The target is a bacterial DUF2283 domain-containing protein.

Target sequence: MIYDHEANIICLEVAKGKIHNAKEFGNFIIHISKAGKPILIEILDGSKFIGQMDKVKKIKKFSEEIATAS

Starting nanobody, numbered sequentially along the chain: EVQLVESGGGLVQAGGFLRLSCELRGSLTRLVGMAWFRQAPGKEREFVAGMDKTPEYAEFVKGRFTISRDNAKSTVYLQMSSLKPEDTAIYFCARLAAGGPLLDEDRYAYWGRGTQVTVSS

Co-folded model of the target and the binder:
């Protein structure tokens, strides 16, 4: 997990791979591979999530479900 | 929705100059690592210049181009001088995913449509 202080973005790398596309869901940007596998998640306005590690872990789980759904 | 809007391309004589602009619009207006890539006909897309906190340049730039940013306008610029016919290409602005290396093309999901730069001899 990396926090970009200048942009106020939390960065979560959740898998290895080449980023091909991205999907936006409110304050979340899910970067995905060509096959739709989540690679990296950006959490906008990340300062309000700092210190909430359990929420961050749940977001990682959700990104996998969204990317692989249907 | 994140959107990148390029402008400033055109036709210029060798030795001339252009300034390219790339505005970041939509749900994310704070600048992150931003970069310019270019693609000439029949060639692969290549890194030109990028900036997170400090600028980085491809070796072929050799001090001819300067990247800068205006955070209040959510805009990154590429000032191009001493232009050569070899600089003829479509120039793309791209947004680096936070925490990625500037030179890694595989860490950019958001790309502009490109702006044409043509340098005549």
């Amino acid at each position: 997990m990396i926090y970009d202080h200048e942009a106020n973005i939390i960065c979560l790398e959740v898998a290895k791979g080449k980023i091909h596309n991205a999907k936006e869901f409110g304050n979340f940007i899910i970067h995905i591979s060509k096959a739709g596998k989540p690679i990296l998640i950006e959490i906008l306005d990340g300062s309000k999530f700092i210190g909430q590690m359990d929420k961050v872990k749940k977001i990682k789980k959700f990104s996998e479900e969204i990317a692989t759904a249907s | 929705e994140v959107q990148l809007v390029e402008s400033g391309g055109g036709l210029v004589q060798a030795g001339g100059f252009l300034r390219l602009s790339c505005e970041l619009r939509g749900s994310l207006t704070r600048l992150v690592g931003m970069a310019w890539f270019r693609q000439a006909p029949g060639k692969e897309r290549e890194f030109v210049a990028g900036m997170d906190k400090t600028p980085e340049y491809a070796e072929f730039v050799k001090g001819r181009f300067t990247i800068s940013r205006d955070n209040a306008k959510s805009t990154v610029y590429l000032q191009m001088s001493s232009l050569k016919p070899e600089d003829t290409a479509i120039y793309f602005c791209a947004r680096l995913a936070a925490g990625g290396p500037l030179l890694d093309e595989d860490r950019y999901a958001y790309w502009g449509r490109g702006t044409q730069v043509t340098v005549s001899s």

All structures and binding effects here are predicted by computation, not measured in a laboratory.

## Step 1: positions 28 and 110

Q: With the starting nanobody as the baseline, what does L28->Y/Y110->W do?

A: Expected binding is about the same, so the baseline stays. In CDR1, Y28 rests against the target's I9 and L44, as leucine did. In CDR3, W110 still covers the target's A22 and I29 but lacks tyrosine's hydrogen bond to E24. Both sites seem to have room for large rings.

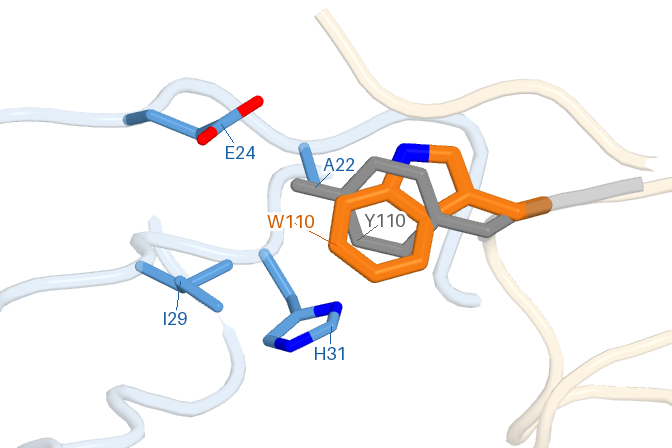
Y110->W, with the old side chain in gray, the new one in orange and target residues A22, E24, I29 and H31 in blue. Here and below, any dashes link polar atoms that lie close in one sampled model; a bond that most other predictions lack is treated as absent in the text.

## Step 2: position 32

Q: What comes of V32->I in CDR1?

A: The variant is expected to be a weaker binder and is dropped. V32 only grazes the target's A7 and I9, yet with isoleucine the complex cannot be modelled reliably. Such light contacts do not explain the loss.

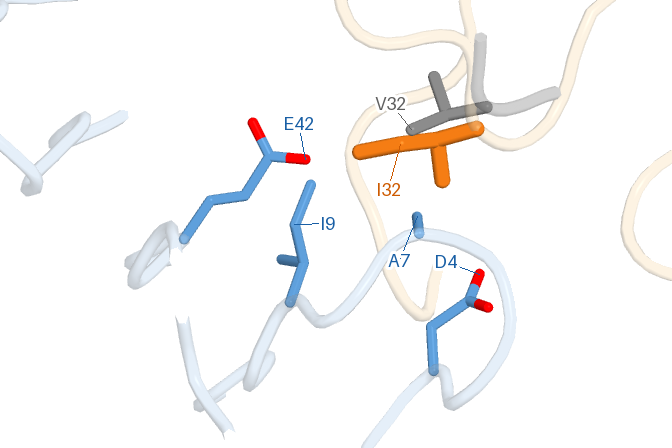
V32->I beside target residues D4, A7, I9 and E42.

## Step 3: position 110

Q: How does Y110->S fare?

A: A weaker binder is expected, so tyrosine stays. Its ring lies against the target's A22 and I29, while the serine variant has no dependable docking arrangement. Serine keeps a hydroxyl but is probably too short to cover that nonpolar patch.

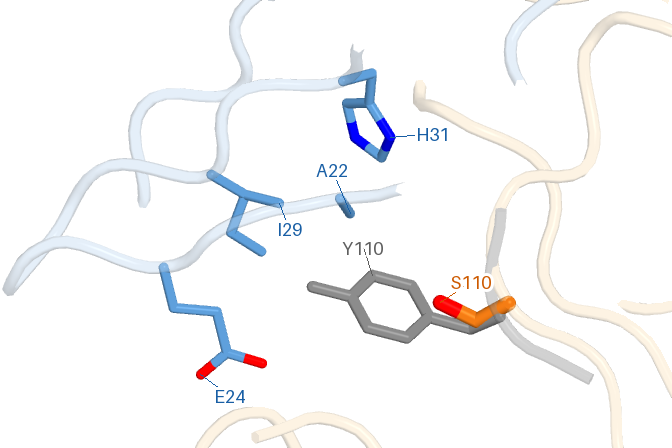
Y110->S near target residues A22, E24, I29 and H31.

## Step 4: position 106

Q: What happens when D106->K reverses a charge in CDR3?

A: Predicted binding hardly changes, and the baseline stands. D106 forms a salt bridge with the target's K18 and a backbone hydrogen bond with I19, whereas K106 makes no lasting contact. The nanobody shifts: its V2 and S27 trade hydrogen bonds to the target's E24 for contacts around N21, which may offset the loss.

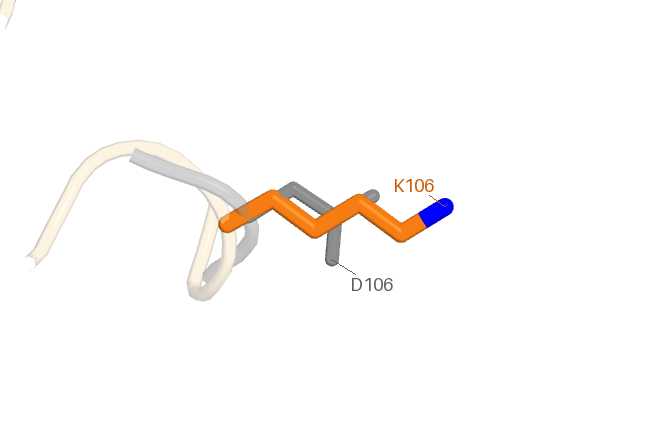
D106->K, with the old binder laid onto the new pose and no target residue close enough to draw.

## Step 5: position 98

Q: What follows from A98->L in CDR3?

A: The variant is expected to bind about as well and is not kept. A98 touches the target's E42 and hydrogen-bonds to it through the backbone. Leucine gives that up and meets the target's L40, with a shift much like that in step 4. The longer side chain seems to exchange one fit for another.

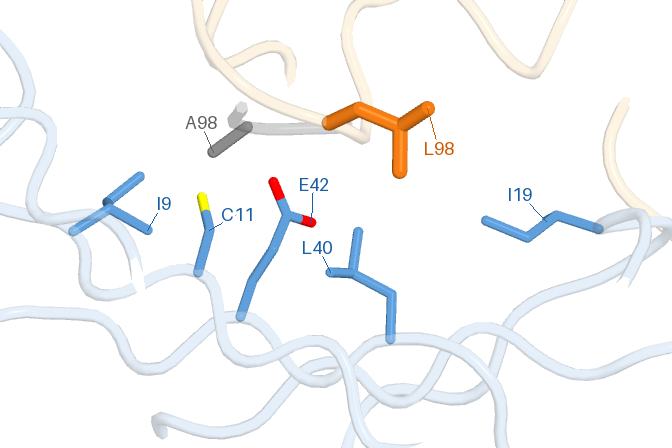
A98->L among target residues I9, C11, L40 and E42.

## Step 6: position 107

Q: What does R107->D, a charge reversal in CDR3, do?

A: It is expected to give a weaker binder, so arginine stays. R107 forms a salt bridge with the target's E13 and hydrogen-bonds to the backbone of G17. The variant cannot be placed with confidence, plausibly because aspartate is short and would repel E13.

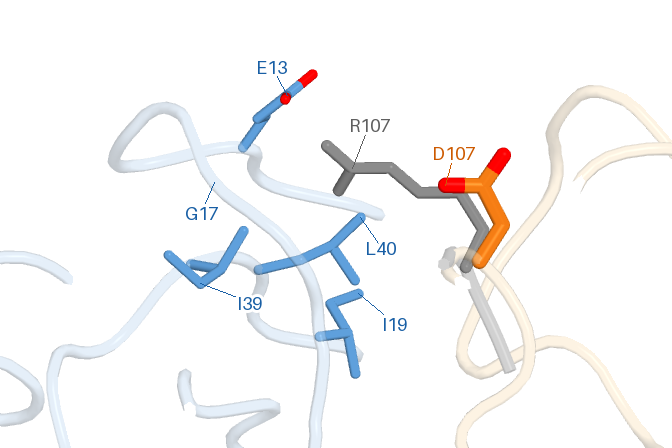
R107->D laid onto the earlier pose, near target residues E13, G17 and I19.

## Step 7: positions 27 and 107

Q: What about S27->N/R107->D?

A: This pair is expected to be a weaker binder and is set aside. The baseline's S27, in CDR1, hydrogen-bonds to the target's E24, but the variant's position is too uncertain to say whether asparagine does. Since R107->D is harmful alone, we learn little about N27.

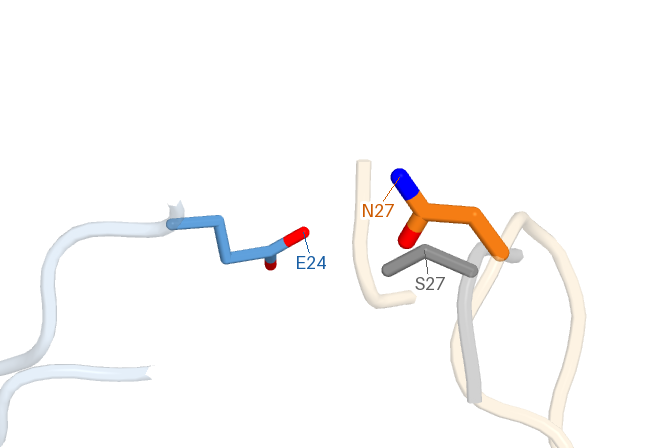
S27->N laid onto the earlier pose, beside the target's E24.

## Step 8: position 106

Q: How does D106->Y compare?

A: It is expected to be a stronger binder and becomes the baseline. Tyrosine gives up the salt bridge but still lies against the target's K18 and keeps the backbone hydrogen bond to I19. A flat ring may suit lysine's hydrocarbon stem and positive tip. Elsewhere, the binder's R30 gains a hydrogen bond to the target's A7 backbone, and the binder's A98 reaches the target's I9.

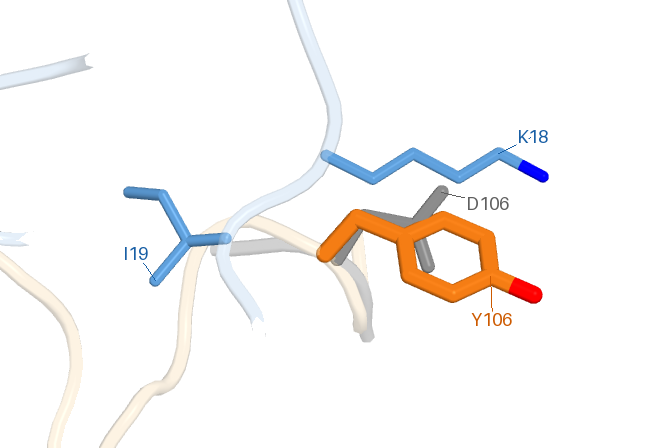
D106->Y beside target residues K18 and I19.

## Step 9: positions 106 and 107

Q: What is the effect of Y106->E/R107->N?

A: We expect a weaker binder, and the baseline holds. The pair removes both the ring beside the target's K18 and the positive charge that pairs with its E13, and no reliable complex emerges. Either loss could be responsible.

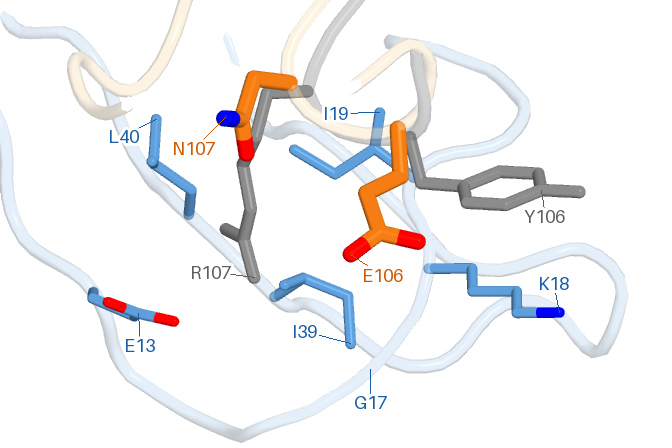
Y106->E/R107->N laid onto the earlier pose, near target residues E13, G17, K18 and I19.

## Step 10: position 53

Q: What does K53->R do in CDR2?

A: Expected binding is essentially level, so lysine stays. In this baseline K53 forms a salt bridge with the target's D4, while arginine merely brushes E6. The binder's A98 also loses touch with the target's I9. The salt bridge apparently contributes little here.

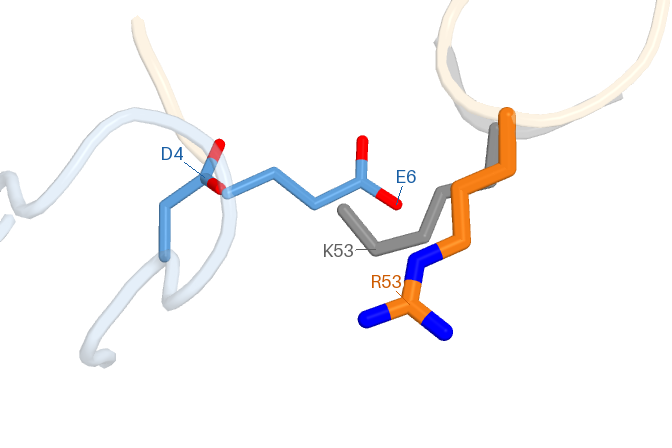
K53->R near target residues D4 and E6.

## Step 11: position 106

Q: How does Y106->M turn out?

A: The methionine variant is expected to be a weaker binder and is discarded. Tyrosine sits against the target's K18, but with methionine the docking becomes uncertain. A flexible nonpolar chain seems a poor substitute for a rigid ring.

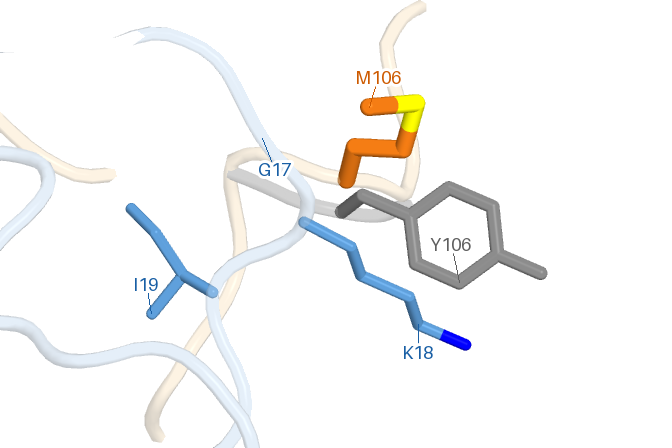
Y106->M near target residues G17, K18 and I19.

## Step 12: position 99

Q: What happens with G99->E in CDR3?

A: A much weaker binder is expected, so glycine stays. G99 has no consistent target contact, and the variant has no trustworthy bound structure, so contacts offer no explanation. The loop may need glycine's flexibility, or the new charge may repel the target's nearby D4.

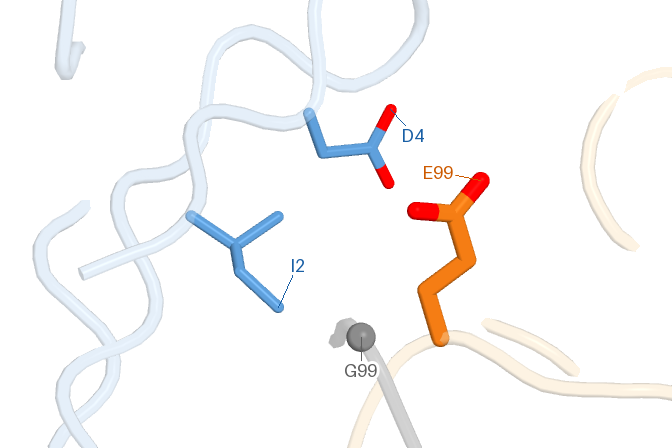
G99->E near target residues I2 and D4.

## Step 13: position 106

Q: And Y106->W?

A: It is expected to bind about as well as tyrosine, which remains in the baseline. Tryptophan keeps the contact with the target's K18 and the backbone bond to I19, and also reaches H20, although the binder's A98 loses the target's I9. Together with methionine, this suggests a preference for an aromatic ring.

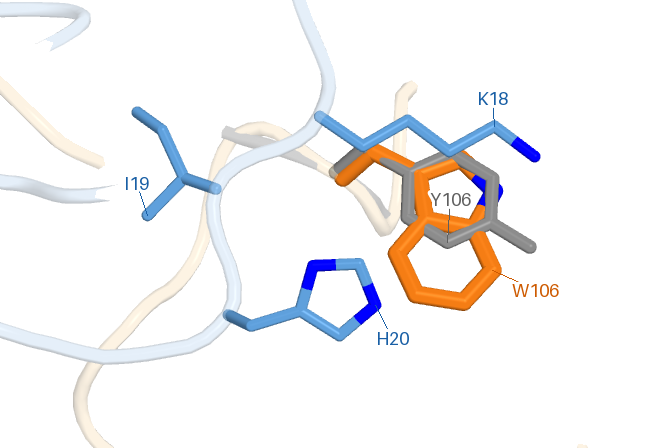
Y106->W beside target residues K18, I19 and H20.

## Step 14: positions 32 and 107

Q: What does V32->I/R107->K give?

A: The expected result is a weaker binder, which is not kept. No dependable complex is modelled. Lysine retains the charge but may not reproduce arginine's hold on the target's E13, G17 and I19. However, V32->I was harmful alone in step 2, so lysine cannot be judged separately.

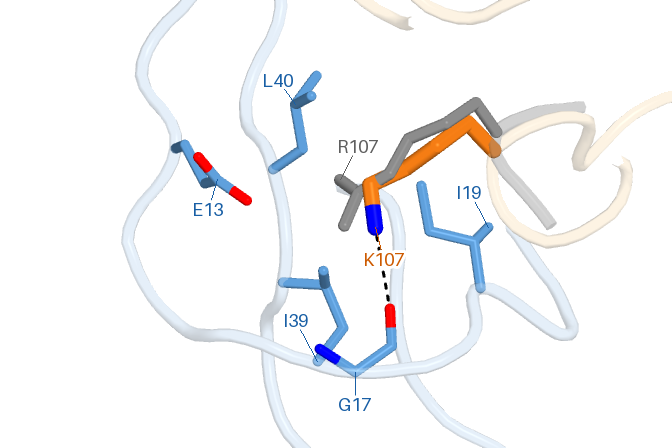
R107->K near target residues E13, G17 and I19.

## Step 15: position 109

Q: What comes of A109->K in CDR3?

A: This variant is expected to be a weaker binder, so alanine stays. A109 fits against the target's N21, whereas the lysine variant cannot be docked convincingly. A long, charged side chain may crowd this spot.

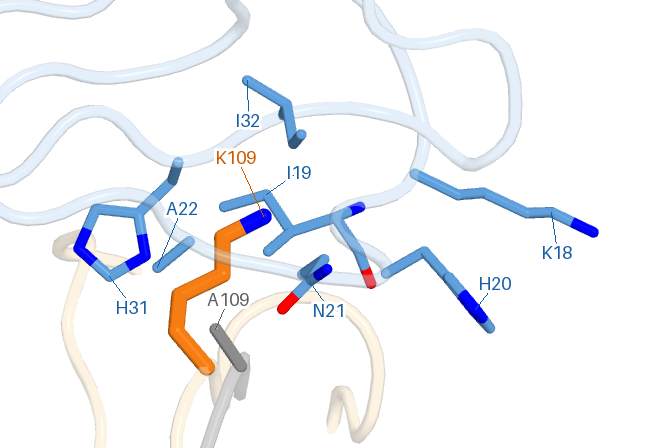
A109->K laid onto the earlier pose, near target residues H20, N21 and A22.

## Step 16: positions 28 and 98

Q: How does L28->F/A98->V fare?

A: It is expected to be a much stronger binder, and both mutations enter the baseline. F28 meets the target's I29 and L44, as L28 does in the preceding baseline. V98 keeps the backbone bond to the target's E42 and the contact with I9, and adds D4 and C11. Compact, branched valine may fill this space without the shift seen with leucine. The binder's R30 also gains a hydrogen bond to the target's E6 backbone, while its A97 loses the target's H31. Neither mutation is tested alone, so the credit belongs to the pair.

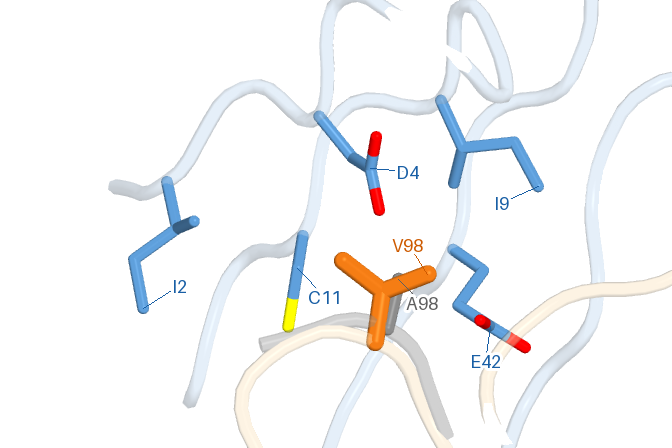
A98->V among target residues D4, I9, C11 and E42.

## Step 17: position 31

Q: What does L31->G do in CDR1?

A: A stronger binder is expected, and this becomes the baseline. The binder's L31 has no persistent target contact, and glycine only skims the target's E6 and A7. Meanwhile the binder's S27 loses its bond to the target's E24, and R30 lets go of E6 and A7. These contacts do not explain the gain; perhaps glycine lets the loop settle more comfortably.

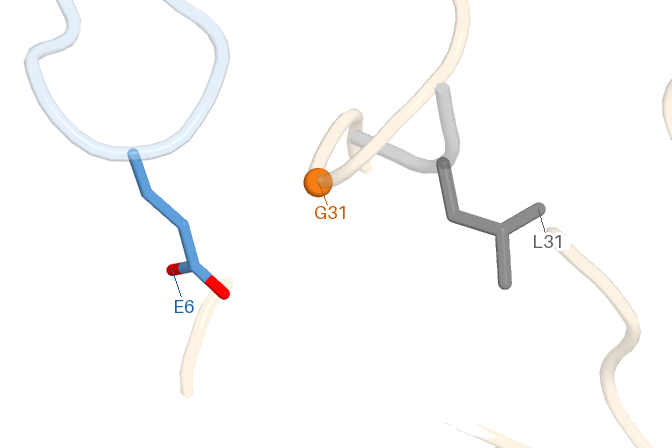
L31->G near the target's E6, with the old binder laid onto the new pose.

## Step 18: positions 29 and 110

Q: What follows from T29->N/Y110->F?

A: The pair is expected to make a stronger binder and is carried forward. In CDR1, N29 lightly touches the target's I29 and L44, where threonine had no regular contact. F110 still lies against the target's A22, E24 and I29 but lacks the hydrogen bond to E24, suggesting that the ring matters more than the hydroxyl. The binder's framework residue R69 gains a salt bridge with the target's E6. The two mutations' contributions cannot be separated.

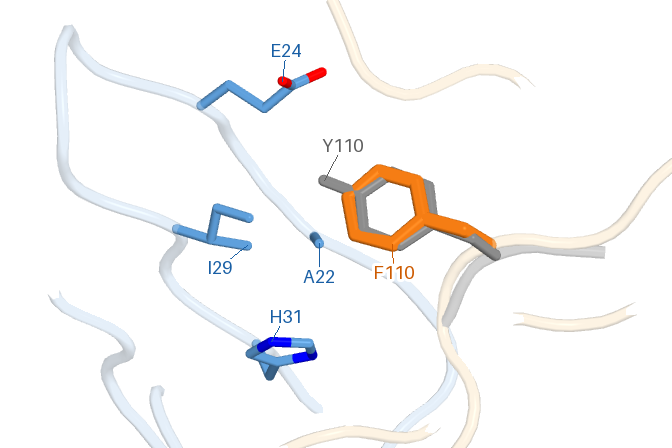
Y110->F beside target residues A22, E24, I29 and H31.

## Step 19: positions 31 and 108

Q: What is the effect of G31->S/Y108->Q?

A: This is expected to be a much weaker binder, and the baseline stays. S31 presses against the target's E6, and the binder's R69 and K73 both lose their salt bridges to that residue. In CDR3, Q108 only grazes the target's I19, as tyrosine did, and F110 gains the target's H31. Serine may displace the framework from E6, but losing Y108 could also unsettle CDR3.

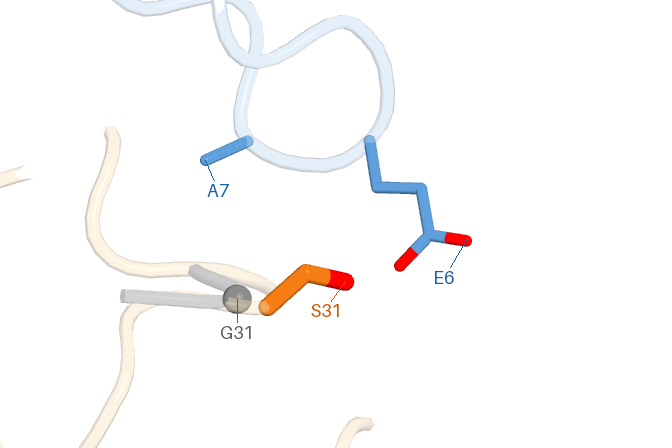
G31->S beside target residues E6 and A7.

## What the target wants

The best design comes from step 18 and carries L28->F/T29->N/L31->G/A98->V/D106->Y/Y110->F. It is expected to be a much stronger binder than the starting nanobody, and its interface is modelled with confidence.

Final sequence: EVQLVESGGGLVQAGGFLRLSCELRGSFNRGVGMAWFRQAPGKEREFVAGMDKTPEYAEFVKGRFTISRDNAKSTVYLQMSSLKPEDTAIYFCARLAVGGPLLDEYRYAFWGRGTQVTVSS

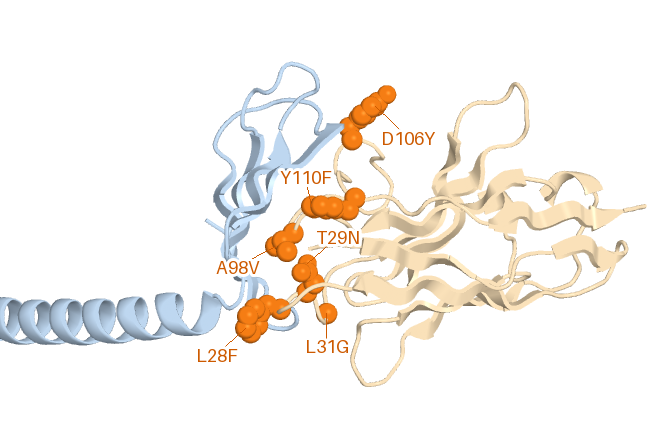
The final complex, with the target in pale blue, the binder in pale orange and side chains that differ from the start as orange spheres.

The predictions favor an interface carried mainly by CDR3. Binder position 106 suits tyrosine or tryptophan against the target's K18 and H20, with a backbone bond to I19. Position 107 suits arginine, paired with the target's E13, and position 110 an aromatic ring over the target's A22 and I29. Valine at 98, against the target's I9 and C11, is favored together with phenylalanine at 28, beside the target's L44. Small residues suit the rest: glycine at 31 and 99, and alanine at 109.

Positive binder side chains meet the target's other acids, with R95 at E42, K53 at D4, and R69 and K73 at E6, although the K53 bridge appears dispensable and the others are not tested directly.

The predictions disfavor acidic residues at binder positions 99 and 107, isoleucine at 32, methionine at 106, lysine at 109, serine at 110, and the combination G31->S/Y108->Q.